# Designing a helical minibinder against MoaD

The surface this binder covers on MoaD, a bacterial molybdopterin synthase subunit, combines exposed strands, a neighboring loop and the glycine-tipped C-terminal tail. It offers aromatic rings, acidic side chains and accessible backbone groups.

Target sequence: MTAMVHIHLVHRQHTDGNKTVEVNGDTVGRALADLIRQYPAMEKELFDKKGGLHGHIEIYLNAESAFPGELEKPVAPGDDIQIITFLAGG

Starting binder, 67 residues: SEERVRRKLKVVLEQFKTNPSVRALFTDEEWREDVRMMEEALKGGAEEQLKVLKEILKRLFEKMMAQ

The predicted pose of the binder on its target:
């Protein structure tokens, strides 16, 4: 009944070192909200002050970029969500 | 929206140009071709920009998973 969020190395300090986290949610947005419920520090890592995903956060759902409309993409049991960050010099 | 696609493509292009972790994922030839495609797409419309962006994001994912 759950999806798996795969946590990129740079974020793992905020998930107690866990590489993966099981989440509930039928959209990417709800799945990420459940991740944040379990690991609140992830909220600022993923979302800016306006509630949008940071521009350097890439979400992949089952190996495909979820861009655009990431948060509304449907999620089924057994799906894999990869959170990947690319930060330019700063 | 078309603005969001263009903005995202610019962010990804900047990552290719300035982020050593991204640069290291690609050979010189691969990197030059991907940068060229993105720069050309920025001269065009949103439909081409989104097409190129999805291709680049897929390659980025593949490179990351091969690490």
């Amino acid at each position: 009944m759950t999806a798996m969020v795969h946590i990129h190395l740079v974020h793992r300090q905020h998930t107690d070192g866990n590489k993966t986290v099981e989440v509930n949610g039928d959209t990417v947005g709800r799945a990420l909200a459940d991740l944040i419920r379990q690991y609140p520090a992830m909220e600022k890592e993923l979302f800016d002050k306006k509630g949008g995903l940071h521009g350097h956060i890439e979400i992949y759902l089952n190996a495909e970029s979820a861009f655009p409309g990431e948060l509304e993409k449907p999620v089924a049991p057994g799906d894999d969500i990869q959170i990947i960050t690319f930060l330019a010099g700063g | 929206s078309e603005e969001r696609v263009r903005r995202k493509l610019k962010v990804v292009l900047e990552q290719f140009k300035t982020n050593p972790s991204v640069r290291a994922l690609f050979t010189d030839e691969e990197w030059r071709e991907d940068v060229r495609m993105m720069e050309e797409a920025l001269k065009g419309g949103a439909e081409e920009q989104l097409k190129v962006l999805k291709e680049i994001l897929k390659r980025l994912f593949e490179k990351m998973m091969a690490q």

All structures and outcomes here are computed, and none has been confirmed by experiment. Each variant is compared with the parent sequence, the best design up to that point.

## K8V

Problem: What happens when valine replaces Lys8 in binder helix 1?

Solution: The result is a large predicted loss. Lysine forms a salt bridge with target Glu58, hydrogen-bonds to the Gly55 backbone and lies against Phe67. Short, uncharged valine keeps only the last contact, so the missing polar bonds probably explain the loss.

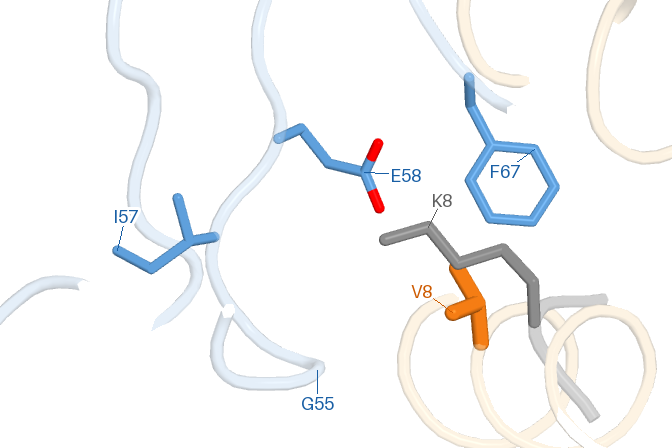
K8V beside target Gly55, Glu58 and Phe67, with the old side chain gray, the new one orange and target residues blue. The close-ups each come from a single predicted structure, whose polar contacts are dashed; the discussion ignores those that don't recur across predictions.

## V22T

Problem: Does a hydroxyl matter at position 22 in binder helix 2?

Solution: The prediction hardly moves. Valine rests on target Phe86, while the similarly shaped but more polar threonine finds no lasting contact, suggesting that this packing contributes little. Valine stays.

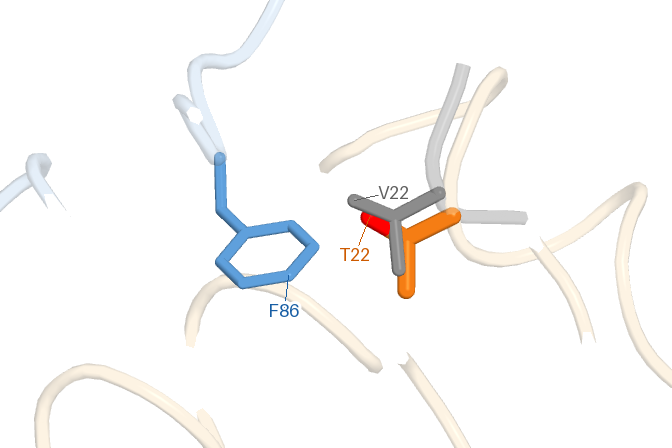
V22T beside target Phe86.

## R4Y

Problem: How does tyrosine compare with Arg4, early in binder helix 1?

Solution: They come out about even. Both touch target Phe67, and tyrosine trades a salt bridge with Glu70 for packing against Pro68. The two interactions may be of similar value, and arginine remains.

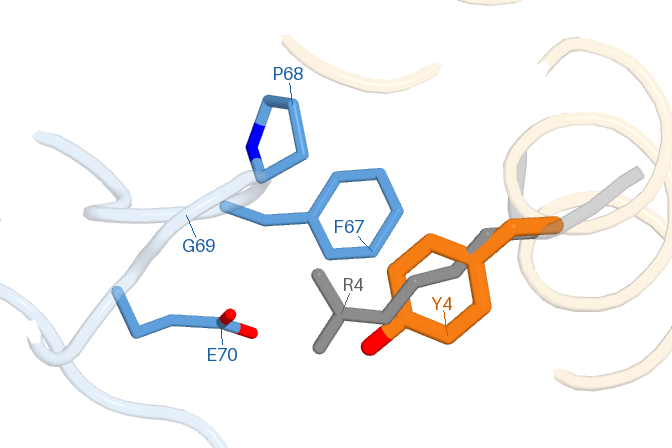
R4Y with target Phe67, Pro68 and Glu70.

## T18D

Problem: What does a negative charge do at the end of binder helix 1?

Solution: It is predicted to be neutral and is not adopted. Threonine only grazes target Ala88 and Gly89, and aspartate grazes Gly89 alone, so little appears to be at stake in this parent sequence.

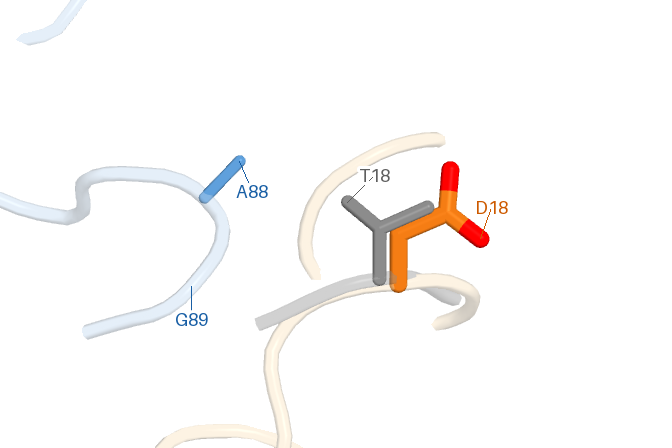
T18D near target Ala88 and Gly89.

## V12I/Q15I

Problem: What follows from placing two isoleucines in binder helix 1?

Solution: A predicted gain makes this the parent sequence. Binder Gln15 touches target Phe86, whereas Ile15 covers Phe86, Leu87 and Ala88. Binder Ile12 brushes target Glu58, where valine has no stable contact. Binder Thr18 also gains a hydrogen bond to the target's Gly89 backbone, and binder Asn19 meets Gly90. Nonpolar packing plausibly settles the tail against the binder, though neither replacement can be credited alone.

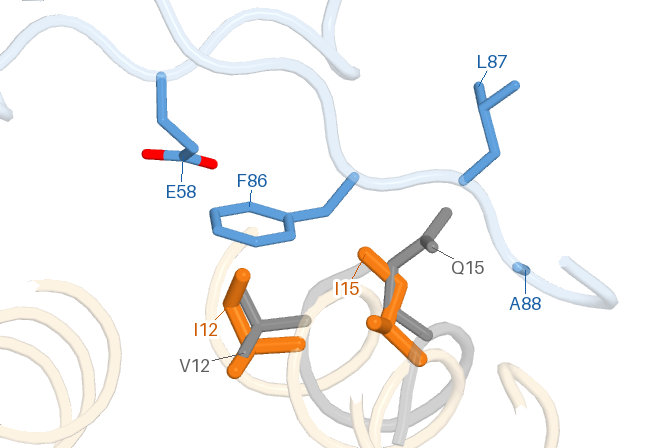
V12I/Q15I with target Glu58, Phe86, Leu87 and Ala88.

## N19K/L60M

Problem: How does the binder fare with lysine in its first loop and methionine in helix 4?

Solution: It shows a predicted loss. Binder Asn19 hydrogen-bonds to the target's Leu87 backbone and touches Gly90, while lysine merely leans on Leu87. Binder Thr18 loses its hydrogen bond too. Methionine keeps leucine's contact with target Phe86, so a looser hold on the tail is the likelier cause, although the replacements are not separated.

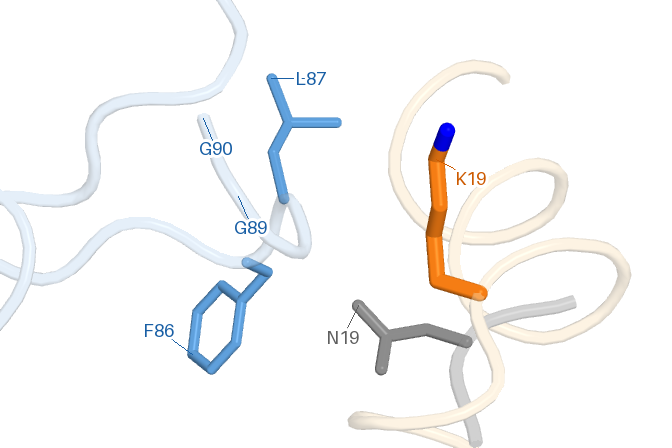
N19K with target Phe86, Leu87, Gly89 and Gly90.

## E14V/K54R

Problem: What comes of removing an acid from binder helix 1 while exchanging basic residues in helix 4?

Solution: There is little predicted change, and the parent sequence stands. Binder position 14 skims target Ala88 either way. Arginine, a hydrogen-bond donor like lysine, preserves the bonds to the backbone of target Ser65 and Phe67.

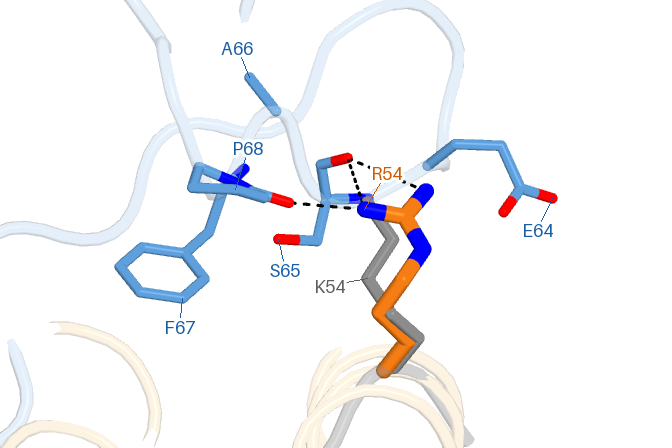
K54R beside target Ser65, Ala66 and Phe67.

## I15L/L53F

Problem: What is the effect of leucine in binder helix 1 together with phenylalanine in helix 4?

Solution: The pair brings a large predicted loss. Binder Leu15 keeps target Phe86 but gives up Leu87 and Ala88, and binder Asn19 leaves Gly90. Binder position 53 still meets target Phe67. Altered branching may fit the tail less well, or the larger ring may crowd its surroundings; the pair cannot distinguish these explanations.

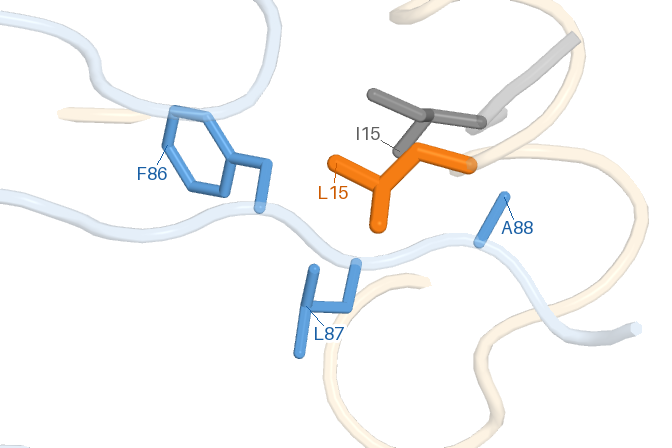
I15L with target Phe86, Leu87 and Ala88.

## L57H/F61R

Problem: What if histidine and arginine replace two nonpolar residues of binder helix 4?

Solution: A large predicted loss follows. In the parent sequence, binder Leu57 contacts target Tyr60 and Ser65, and binder Phe61 sits among target Tyr60, Ala63, Gln82 and Ile84. The variant cannot be placed reliably on the target, so its contacts are unknown. Burying polar or charged groups on this patch is probably costly.

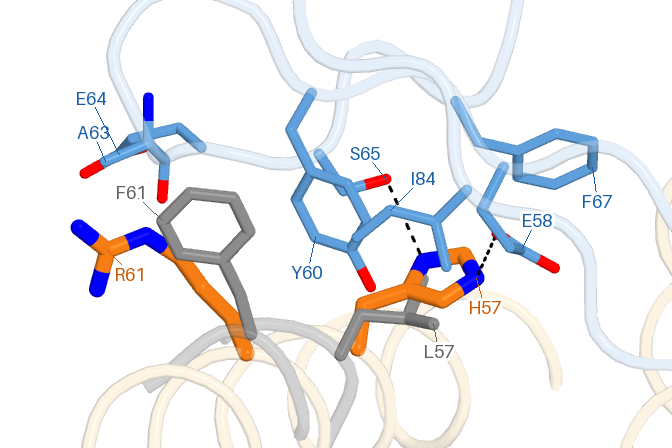
L57H/F61R with target Tyr60, Ala63, Ser65 and Ile84.

## L50F

Problem: Does an aromatic ring at position 50 of binder helix 4 make a difference?

Solution: The prediction stays level, and leucine is retained. Packing shifts from target Phe67 to Pro68, apparently exchanging one nonpolar contact for a comparable one.

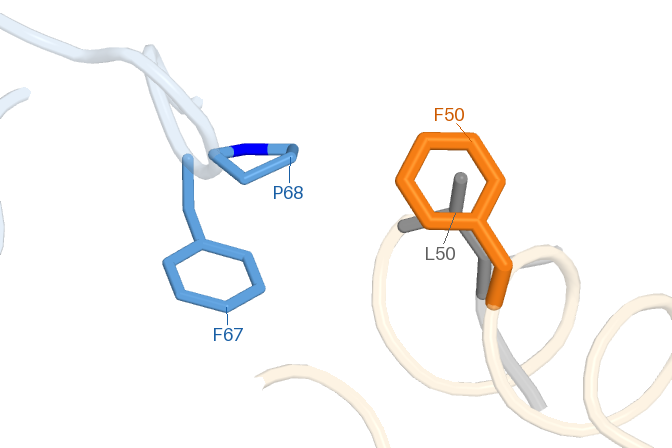
L50F beside target Phe67 and Pro68.

## L53F/F61N

Problem: What happens when binder helix 4 gains a ring at position 53 and loses one at 61?

Solution: The predicted loss is large. Binder Phe53 touches target Phe67 as leucine does, but small, polar Asn61 keeps only target Tyr60, abandoning Ala63, Gln82 and Ile84. That lost packing is a plausible cause. However, both variants containing L53F fare badly, so it may share the blame.

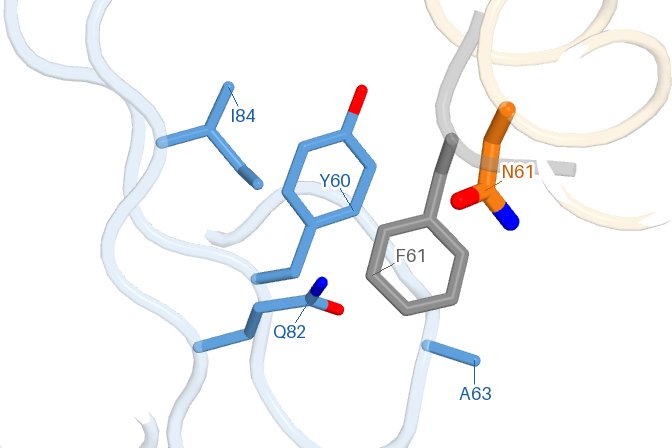
F61N with target Tyr60, Ala63, Gln82 and Ile84.

## M38L

Problem: How does leucine compare with Met38 in binder helix 3?

Solution: Leucine gives a predicted gain and joins the parent sequence. Neither residue makes sustained contact with the target, so contacts do not explain the result. Leucine may support the binder's own fold better.

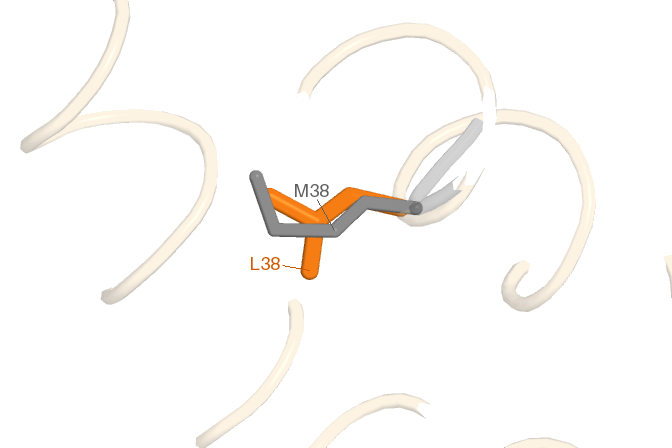
M38L, with no target residue close enough to show.

## L9A

Problem: What does trimming Leu9 to alanine do in binder helix 1?

Solution: It produces a predicted loss. Neither side chain engages the target, yet packing disappears between binder Leu57 and target Glu58, and between binder Lys58 and target Glu64. Leucine's bulk may help hold the helices in position.

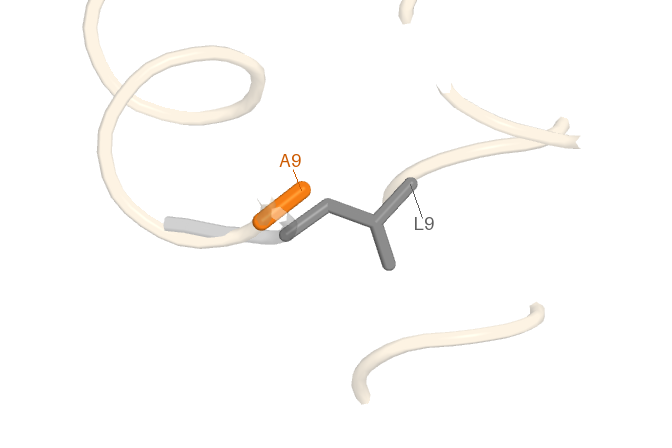
L9A, with no target residue near enough to draw.

## F61M

Problem: How does methionine fare in place of Phe61 in binder helix 4?

Solution: The outcome is a predicted loss. Methionine retains target Tyr60, Ala63 and Gln82, while contact with Ile84 passes to binder Met64. A flexible chain, although nonpolar, may fill this site less well than a flat ring.

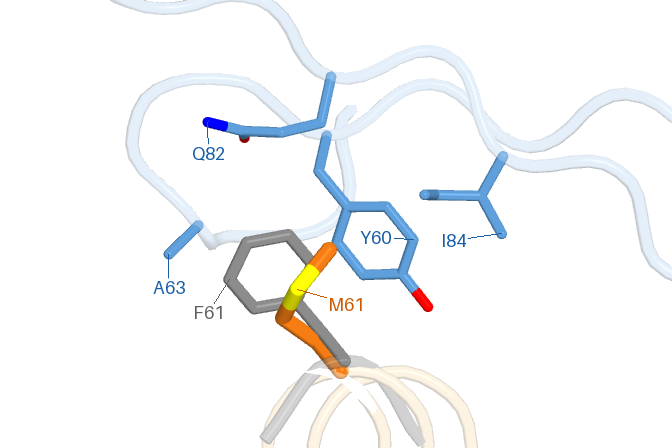
F61M among target Tyr60, Ala63, Gln82 and Ile84.

## F61Y

Problem: What about tyrosine at the same binder position?

Solution: It is a predicted tie, so phenylalanine stays. Tyrosine preserves the contacts with target Tyr60, Ala63, Gln82 and Ile84, and binder Met65 now reaches Gln82. Set beside the methionine, asparagine and arginine variants, this suggests that the aromatic ring is what counts.

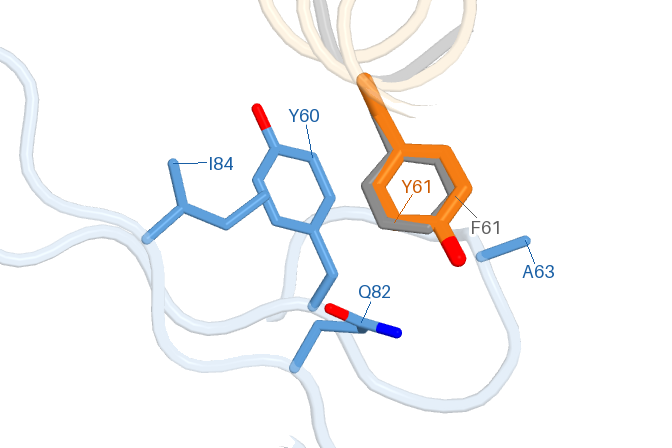
F61Y among target Tyr60, Ala63, Gln82 and Ile84.

## K58N

Problem: What results when neutral asparagine replaces Lys58 in binder helix 4?

Solution: This yields a predicted gain and is carried forward. Lysine's packing and salt bridge with target Glu64 give way to a hydrogen bond to the Ser65 backbone. Binder Leu57 gains contact with target Phe67, although binder Lys54 now lies near the like-charged target Lys73. A short side chain bonded to backbone may seat the helix better than a flexible salt bridge does.

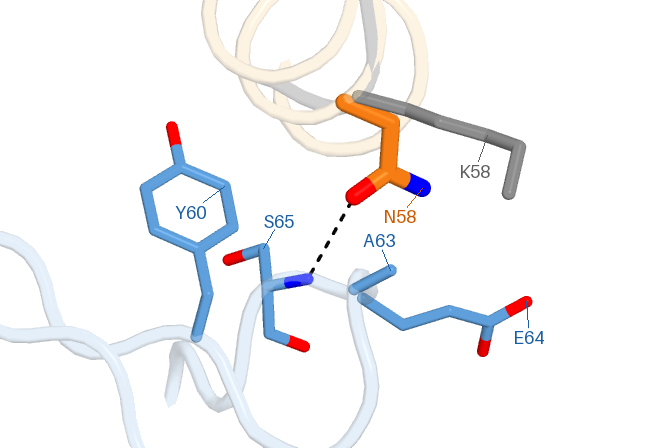
K58N with target Tyr60, Ala63, Glu64 and Ser65.

## L57Y/L60F

Problem: What happens when two leucines in binder helix 4 become aromatic?

Solution: The variant suffers a large predicted loss. Binder Tyr57 adds a hydrogen bond to target Glu58 and packing against Tyr60 and Phe86, but leaves Phe67. Binder position 60 still touches target Phe86. Meanwhile, binder Asn19 loses its bond to target Leu87, and binder Val22 loses Phe86. The added bulk may displace the tail, though neither replacement is tested alone.

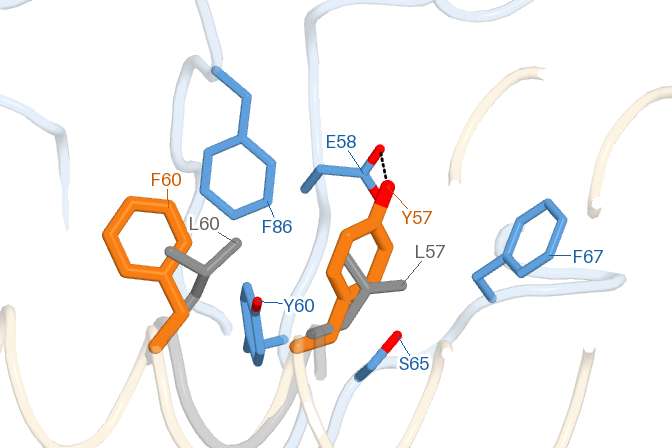
L57Y/L60F with target Glu58, Tyr60, Phe67 and Phe86.

## V12I/Q15I/M38L/K58N

The best design carries these four replacements, with a large predicted gain over the start and a confidently modelled interface.

Final sequence: SEERVRRKLKVILEIFKTNPSVRALFTDEEWREDVRMLEEALKGGAEEQLKVLKEILNRLFEKMMAQ

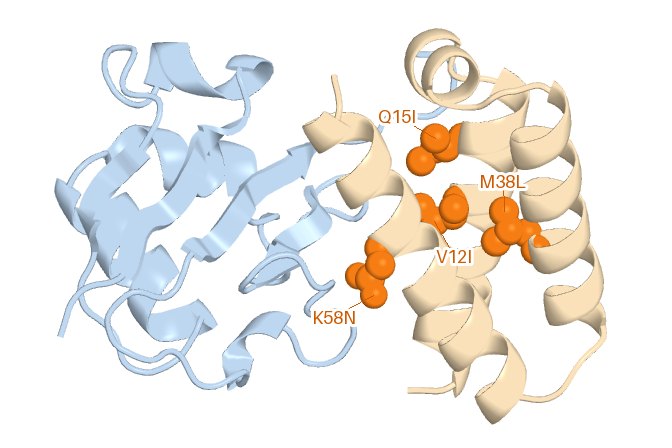
The final complex, with the target pale blue, the binder pale orange and the side chains changed by V12I/Q15I/M38L/K58N as orange spheres.

## What MoaD wants from a binder

The predictions favor a nonpolar face on binder helix 4, with phenylalanine or tyrosine at position 61 against target Tyr60, and leucines at binder positions 53, 57 and 60 spanning target Phe67 to Phe86. Binder Ile15, introduced alongside Ile12, covers the target's tail.

Around this face, they favor polar side chains that bond to target backbone: binder Lys8, which also pairs with target Glu58, binder Thr18 and Asn19 along the tail, and binder Asn58 plus lysine or arginine at 54 along the loop. Away from the interface, leucine is preferred at binder positions 9 and 38, while positions 4, 14, 22 and 50 tolerate the replacements tried.

The predictions argue against a short nonpolar residue at binder position 8 or removing the ring at 61. With less certainty, because the evidence comes from paired replacements, they also disfavor leucine at 15, lysine at 19 and bulky rings at 53, 57 and 60.